# Exploring changes to a nanobody against a lipocalin-like protein

The target was a lipocalin-like domain-containing protein from Bacillales.

Target sequence: MSNLKEQLIGTWALVNYQDEDENGNIFYPLGKDATGFIMYNPDGYMSAQLMQQGRSAYVSGDLHTGTKDEMAEAAHGYVAYSGKYELDEENSTVYHTMEVSMNPT

Starting nanobody, numbered sequentially along the chain: DVQLVESGGGSVQAGGSLRLSCAASGRGFLILKAAWFRQAPGKEREFVVAIIRNSGSASYADSVKGRFTISVDNAKDTVYLQMNSLKPEDTAVYYCAARALSLSFLKIKDYWGLGTQVTVSS

Here is the predicted structure of the unmutated complex.
Amino acid sequence: MSNLKEQLIGTWALVNYQDEDENGNIFYPLGKDATGFIMYNPDGYMSAQLMQQGRSAYVSGDLHTGTKDEMAEAAHGYVAYSGKYELDEENSTVYHTMEVSMNPT
Amino acid sequence: DVQLVESGGGSVQAGGSLRLSCAASGRGFLILKAAWFRQAPGKEREFVVAIIRNSGSASYADSVKGRFTISVDNAKDTVYLQMNSLKPEDTAVYYCAARALSLSFLKIKDYWGLGTQVTVSS
Repeated sequence: MSNLKEQLIGTWALVNYQDEDENGNIFYPLGKDATGFIMYNPDGYMSAQLMQQGRSAYVSGDLHTGTKDEMAEAAHGYVAYSGKYELDEENSTVYHTMEVSMNPT
Repeated sequence: DVQLVESGGGSVQAGGSLRLSCAASGRGFLILKAAWFRQAPGKEREFVVAIIRNSGSASYADSVKGRFTISVDNAKDTVYLQMNSLKPEDTAVYYCAARALSLSFLKIKDYWGLGTQVTVSS
């Protein structure tokens, strides 16, 4: 295991999640108080779950029984995927392969 | 994309203590490793301490072992340097450095702060 890969391995709590639009403006896809985890395992797999705070709970209280609007809000405020990762140490770049994902792409 | 801002520098008498802070901000990032370097006038920048964030493993320059302690507040992306039993030889500009993974570009880069002055008078 390389020194750089060794530093990457672990469970990481997200402090913030921001991005930049085509005009250079900063925006927050999951809100300014987004939370989540990203995990890099020694076996070459990663997992990420990123969540907007304050999403409405389903009125039913059941995982699978949300209205269309509740499910849309829940999905809009969430990014989750897992799959293999590779570290290109020469270019200091990490590549993710989204093998499973909440976000169809 | 990551910005590091040091604070907590100042003047102190020999034997005193100071606590430096380094706050990281910017786009989504993971701080993999953090370090403090220092540079006295007319000298090359020298290593002081580093910490690997996930393991908590820290390594110290011999000149500061037992006197300086590095720590990380993961909830705030902030790195601290507690400096005890300060000596005039510790007078320098202290720089925070961090190795970070950018979540936007998935690139790992090293970032540097602008530094904070520490002056220890005899």

All structures and binding effects described here were predicted by a model, not measured in experiments.

## Variant 1: R27K+L106A

In the nanobody's CDR1, R27 lay against target Q18 and formed a salt bridge with target E20. In CDR3, L106 rested on target V94 and H96, and its backbone was hydrogen-bonded to that of V94. With lysine and alanine in their places, predicted affinity decreased sharply, and the starting design remained the running best.

No reliable binding arrangement emerged. Alanine removes most of leucine's nonpolar surface, a plausible cost, but this variant could not separate the two changes.

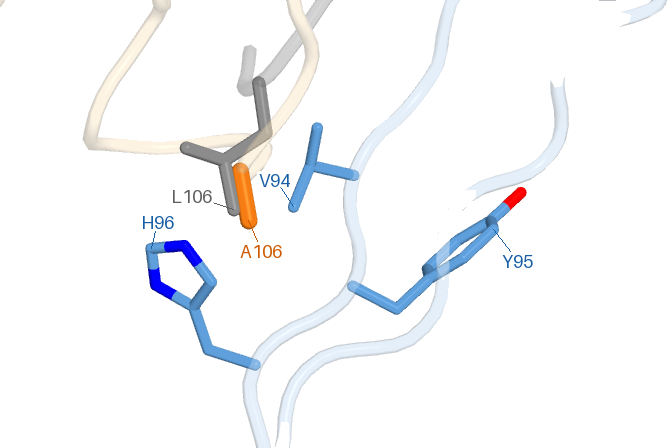
L106A beside target V94, Y95 and H96, with the old side chain in gray, the new one in orange and target residues in blue. In every panel, a dashed line is a polar contact in that particular model; the description keeps to bonds found in a majority of the models.

## Variant 2: L106K

The leucine over target V94 and H96 was next changed alone, to lysine. This was expected to hurt binding, so L106 stayed.

The model could not place the nanobody with confidence. Lysine has a long carbon chain, but its flexibility and charged tip probably suited this patch less well than a branched hydrocarbon.

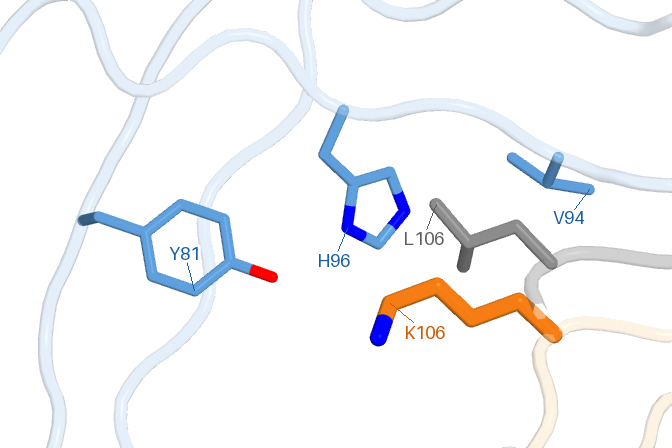
L106K with target Y81, V94 and H96.

## Variant 3: S104T+K107Y

In CDR3, S104 only grazed target Q18 and D19, while K107 hydrogen-bonded to target T93 and the backbone of N91. Changing them to threonine and tyrosine left predicted affinity about the same, and neither change was kept.

T104 remained peripheral, and Y107 merely brushed target S92 and T93. The lysine's hydrogen bonds had disappeared at no evident net cost, perhaps because water can satisfy such polar groups about equally well.

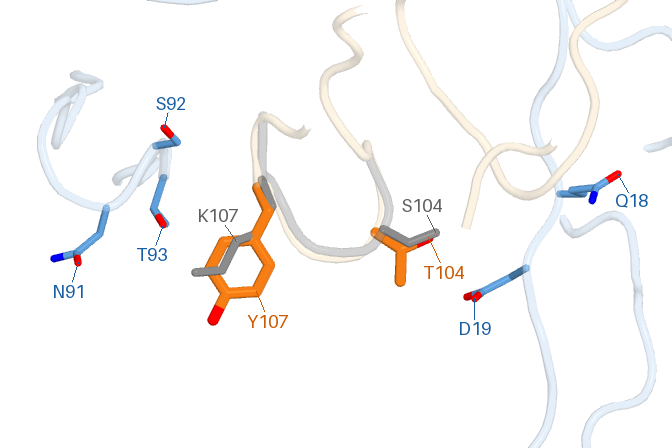
S104T+K107Y with target Q18, D19, N91, S92 and T93.

## Variant 4: G26E+L106I

G26 in CDR1, at the fringe of target N16 and Q18, became glutamate, while L106, on target V94 and H96, became isoleucine. The pair was expected to reduce affinity greatly and was dropped.

The predicted complex was too uncertain to read. Glutamate adds bulk and charge where there was no side chain, and isoleucine branches closer to the backbone than leucine. Either could have disturbed the fit.

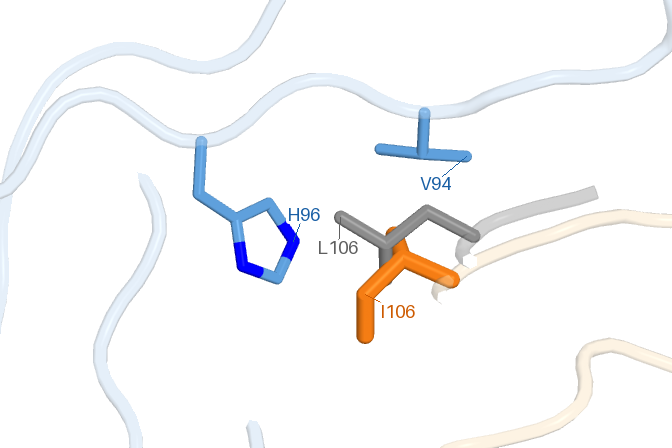
L106I with target V94 and H96.

## Variant 5: R27E+K107H

This variant reversed the charge of R27, the salt-bridge partner of target E20, and put histidine in place of K107, which bonded to target N91 and T93. Predicted affinity was essentially unchanged, and the running best stood.

E27 sat near the like charges of target D19 and E20, H107 made only glancing contact with target S92 and T93, and binder S104 gained a hydrogen bond to D19. That bond may have offset some losses, or the original polar contacts may have contributed little.

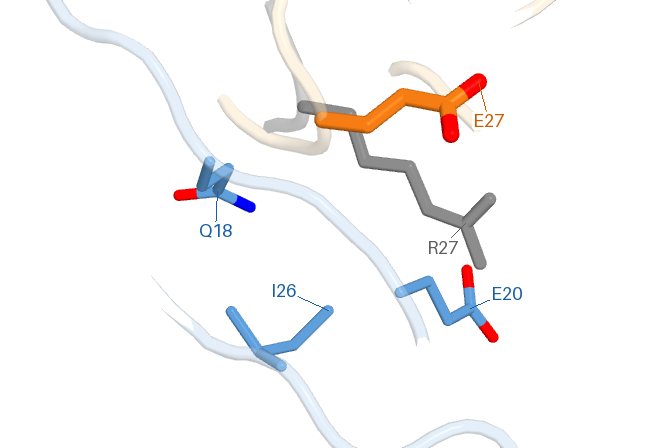
R27E with target Q18, E20 and I26.

## Variant 6: L103P

L103 in CDR3, which leaned on target L14, was replaced by proline. A large decrease in predicted affinity followed, and the leucine was retained.

There was no dependable model of the complex. Proline restricts the backbone and lacks an amide hydrogen, so it may have distorted CDR3 as well as removing a hydrophobic contact.

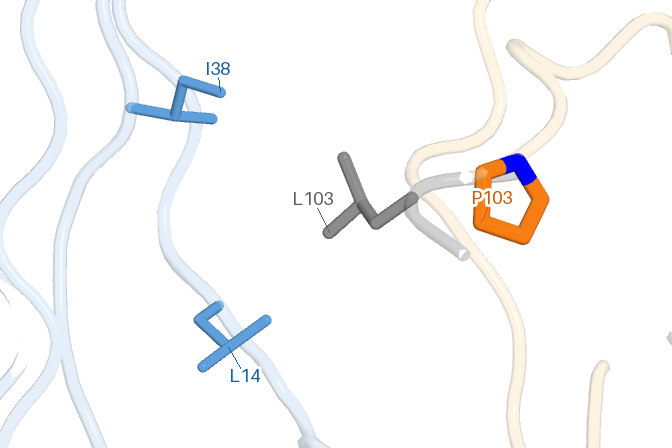
L103P laid onto the earlier design's pose, with target L14 and I38.

## Variant 7: K33Y

K33 in CDR1 scarcely reached target Q7. Tyrosine at this position was expected to reduce affinity and was not adopted.

The nanobody's placement became uncertain, and the lysine's marginal contact did not explain the loss.

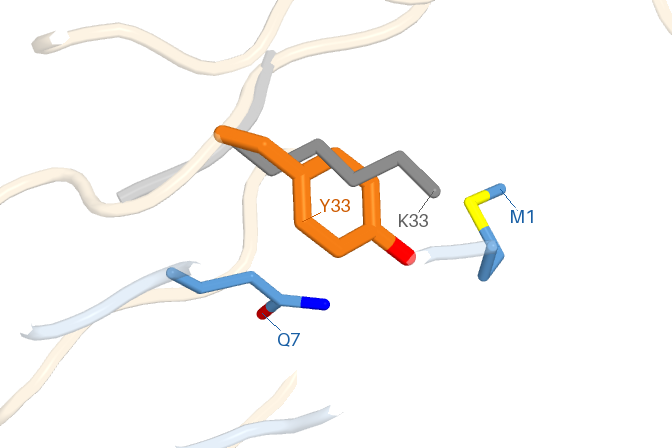
K33Y with target M1 and Q7.

## Variant 8: R27K+L101M

R27, next to target Q18 and E20, again became lysine, this time with methionine replacing L101, a CDR3 residue set against target Y40 and V94. Predicted affinity held roughly steady, so the starting design was carried on.

K27 still lay on Q18 but formed no salt bridge. M101 kept both of leucine's partners and also reached target L8, while binder L30 lost contact with target I38. Methionine seemed an adequate nonpolar substitute. The tolerance of R27K here also pointed to L106A as the likelier cause of the loss in variant 1.

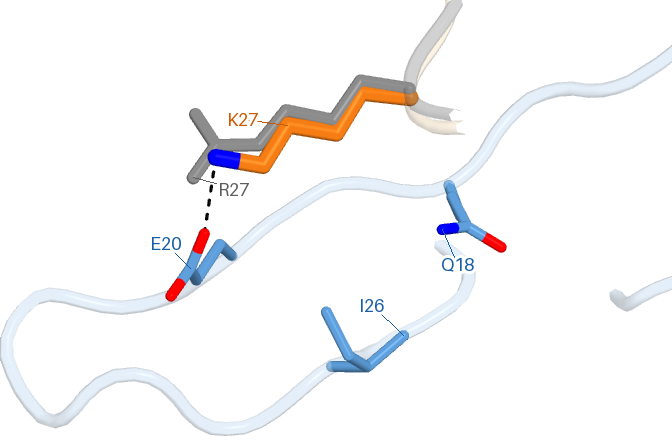
R27K with target Q18, E20 and I26.

## Variant 9: G28I

G28 in CDR1, lightly touching target N16 and Q18, was changed to isoleucine. Predicted affinity decreased, and glycine stayed.

The model offered no trustworthy contacts. Glycine fits tight spaces and adopts backbone angles that are difficult for isoleucine, and the loop may have needed either property.

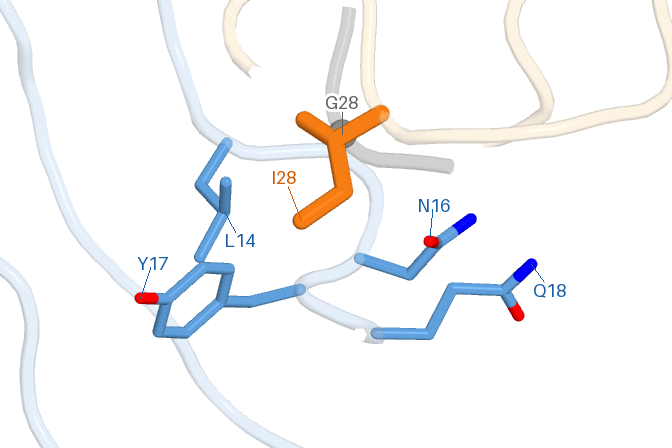
G28I with target L14, N16, Y17 and Q18.

## Variant 10: R53N

R53 in CDR2 lay against target W12. Replacing it with asparagine was expected to enhance affinity, and this variant became the running best.

N53 only skimmed W12, so no added contact accounted for the gain. A shorter, neutral side chain may simply have been easier to accommodate than a long, charged one.

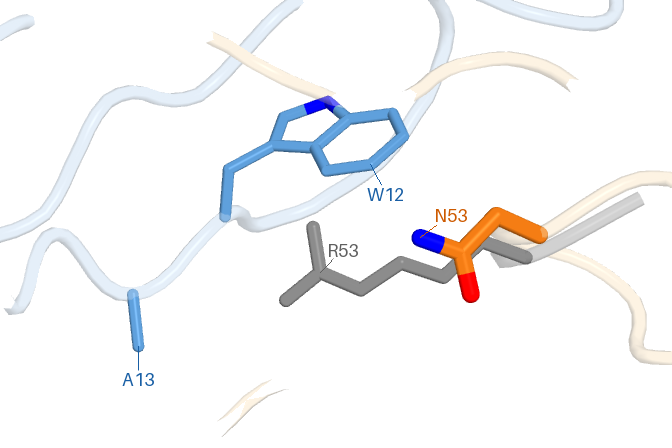
R53N with target W12 and A13.

## Variant 11: G26S

In the new running best, the backbone of G26 hydrogen-bonded to target Q18. With serine there, predicted affinity increased, and G26S was carried forward alongside R53N.

S26 hardly met Q18, and binder R27 lost both its packing and its salt bridge with target E20. These contacts did not explain the improvement, although they again suggested that the salt bridge was dispensable.

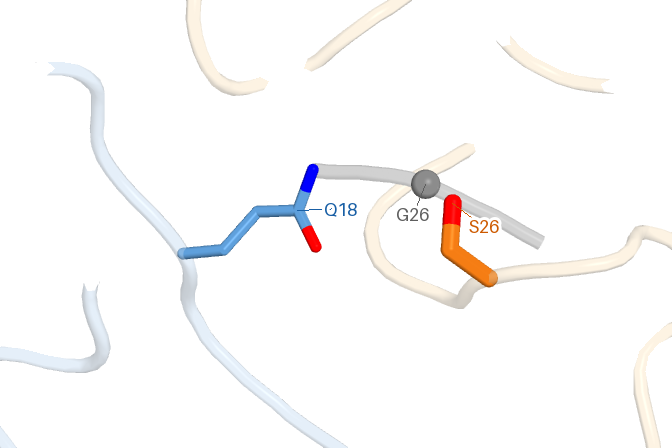
G26S with target Q18.

## Variant 12: N53R+N54V

N53, at the edge of target W12, reverted to arginine. Its CDR2 neighbour N54, which hydrogen-bonded to the backbones of target E6, Q7 and I9 and rested against Q7 and W12, became valine. Together the changes were expected to help binding, giving a running best that carried G26S+N54V.

The nanobody shifted on the target. V54 settled against target T11, A13 and F37, while R53 just grazed A13. In CDR1, the backbones of S26 and R27 gained hydrogen bonds to target N16, and R27 paired backbone to backbone with target Q18. Binder L32 left target Q7 and L8, and binder I52 also left Q7.

Valine probably suited this largely nonpolar patch and favored the new position. It was the likelier contributor, since arginine at 53 had earlier fared worse than asparagine, but N54V was not tried alone.

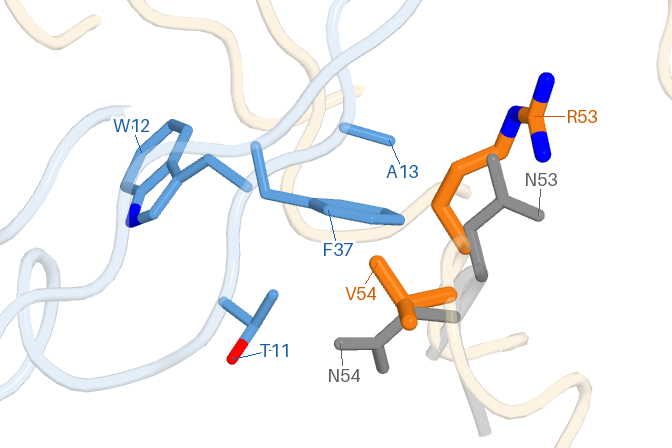
N53R+N54V with target T11, W12, A13 and F37, the old binder laid onto the new pose.

## Variant 13: V54G

Glycine removed the side chain with which V54 met target T11, A13 and F37. Predicted affinity decreased steeply, so valine was kept.

The nanobody moved again, leaving G54 in faint contact with target I9 and W12. Binder L32 and I52 returned to target L8 and Q7, respectively. Binder S26 lost its bond to target N16, and binder R27 came to rest on N16 but lost its backbone pairing with Q18 and a salt bridge to E20 that had re-formed in the running best. Valine therefore appeared to anchor an arrangement extending well beyond CDR2.

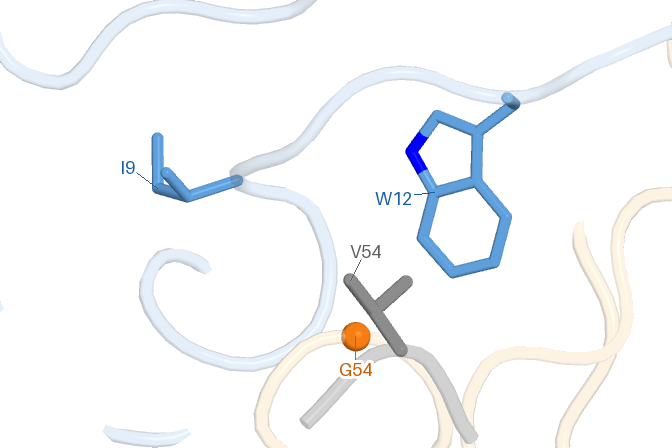
V54G with target I9 and W12, the old binder laid onto the new pose.

## Variant 14: S26G+R53Q

S26, whose backbone bonded to target N16, returned to glycine, and R53, just within reach of target A13, became glutamine. The combination increased predicted affinity and became the running best.

G26 preserved the bond to N16, which required no side chain. Q53 now sat against A13, while the binder's framework residue D77 lost contact with target V15. Neutral glutamine may have fitted more comfortably than arginine, echoing variant 10, but neither change could be credited alone.

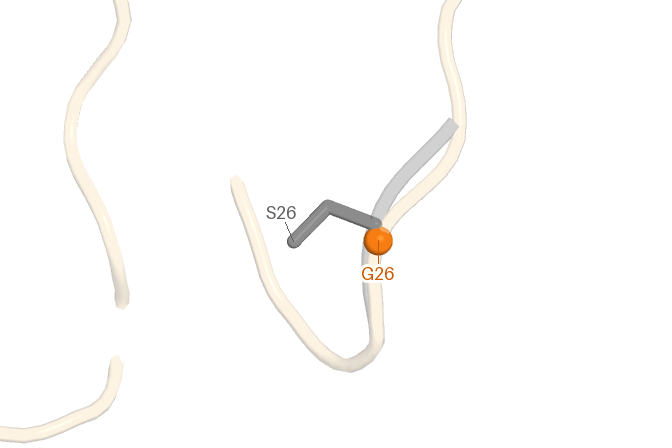
S26G, with no target residue close enough to be drawn.

## Variant 15: G26K

Lysine replaced G26, the residue bonded through its backbone to target N16. This was expected to hurt binding severely, and the running best was unchanged.

The backbone of K26 bonded to target Q18 instead. Binder R27 lost its backbone bonds to N16 and Q18 as well as its packing against Q18. A long, charged side chain apparently pushed this part of CDR1 out of alignment with the target strand, which would also fit the result with glutamate in variant 4.

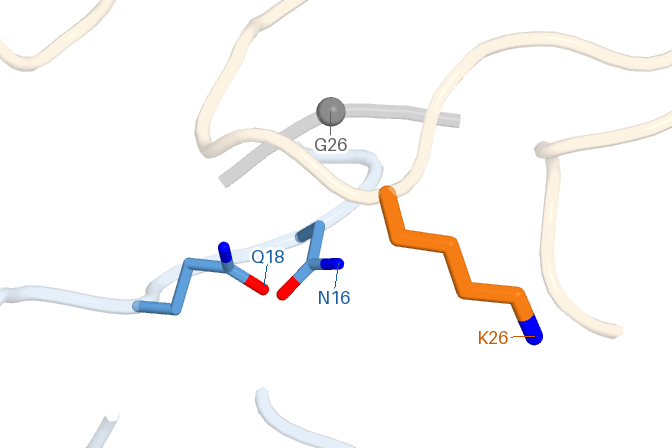
G26K with target N16 and Q18.

## Variant 16: L30W+L103R

L30 in CDR1 nestled among target W12, A13, L14 and I38, and L103 in CDR3 now rested on target Y17. With tryptophan and arginine in their places, predicted affinity decreased greatly, and both leucines were retained.

W30 kept those partners and added target L50. R103 stayed on Y17 and gained a salt bridge to target D19, while binder I108 lost contact with target W12. The mostly richer contacts did not explain so large a loss. Crowding by tryptophan or the cost of partly burying arginine could have been responsible.

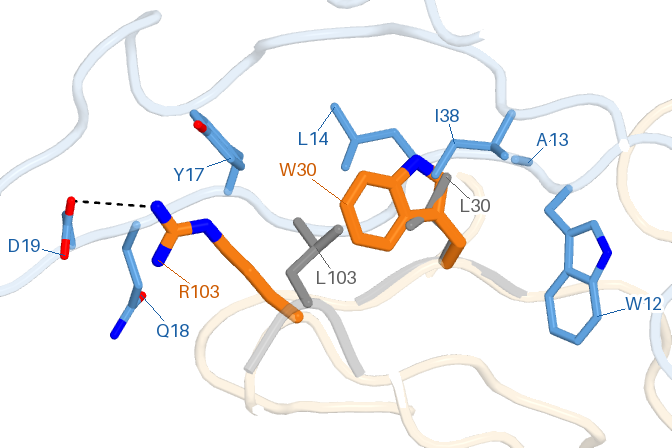
L30W+L103R with target W12, A13, L14, Y17, Q18, D19 and I38.

## The final design: R53Q+N54V

Variant 14 was the overall best. It differed from the start only by R53Q+N54V, had much higher predicted affinity, and its interface was modelled with confidence.

Final sequence: DVQLVESGGGSVQAGGSLRLSCAASGRGFLILKAAWFRQAPGKEREFVVAIIQVSGSASYADSVKGRFTISVDNAKDTVYLQMNSLKPEDTAVYYCAARALSLSFLKIKDYWGLGTQVTVSS

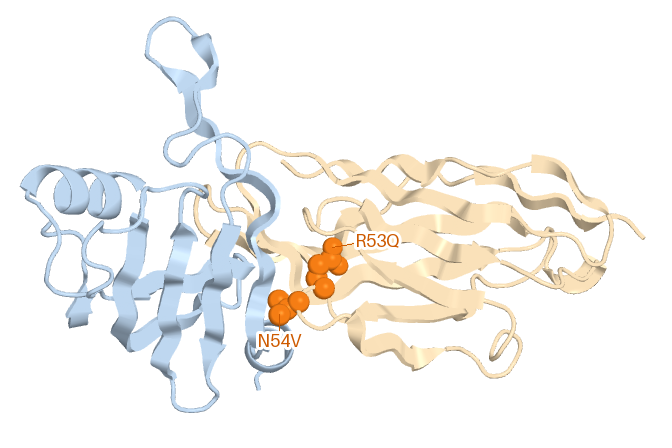
The whole final complex, with the target in pale blue, the binder in pale orange and the side chains that differ from the start as orange spheres.

## What this target wants from a binder

The predictions favored backbone pairing with the target's strands, supported by medium-sized hydrophobic side chains. In CDR1, R27, F29 and I31 paired with the target backbone between A13 and Q18, while L30 and L32 met target W12. In CDR3, L106 and I108 paired with target V94 and S92, L101 lay against target W12 and Y40, and L103 covered target Y17.

In CDR2, the favored choices were valine at 54, against target T11 and F37, and probably a neutral amide at 53. Elsewhere on the binder, the predictions favored glycine or serine at 26, glycine at 28, and keeping leucine at 30, 103 and 106, although some of that evidence came from paired changes. The side chains at 27, 104 and 107 appeared more permissive, and 101 accepted methionine.

The predictions argued against long, charged residues at binder position 26, isoleucine at 28, tyrosine at 33, glycine at 54, proline at 103, lysine at 106, and enlarging 30 and 103 together. Overall, they favored a close nonpolar fit and aligned backbones over extra bulk or added salt bridges.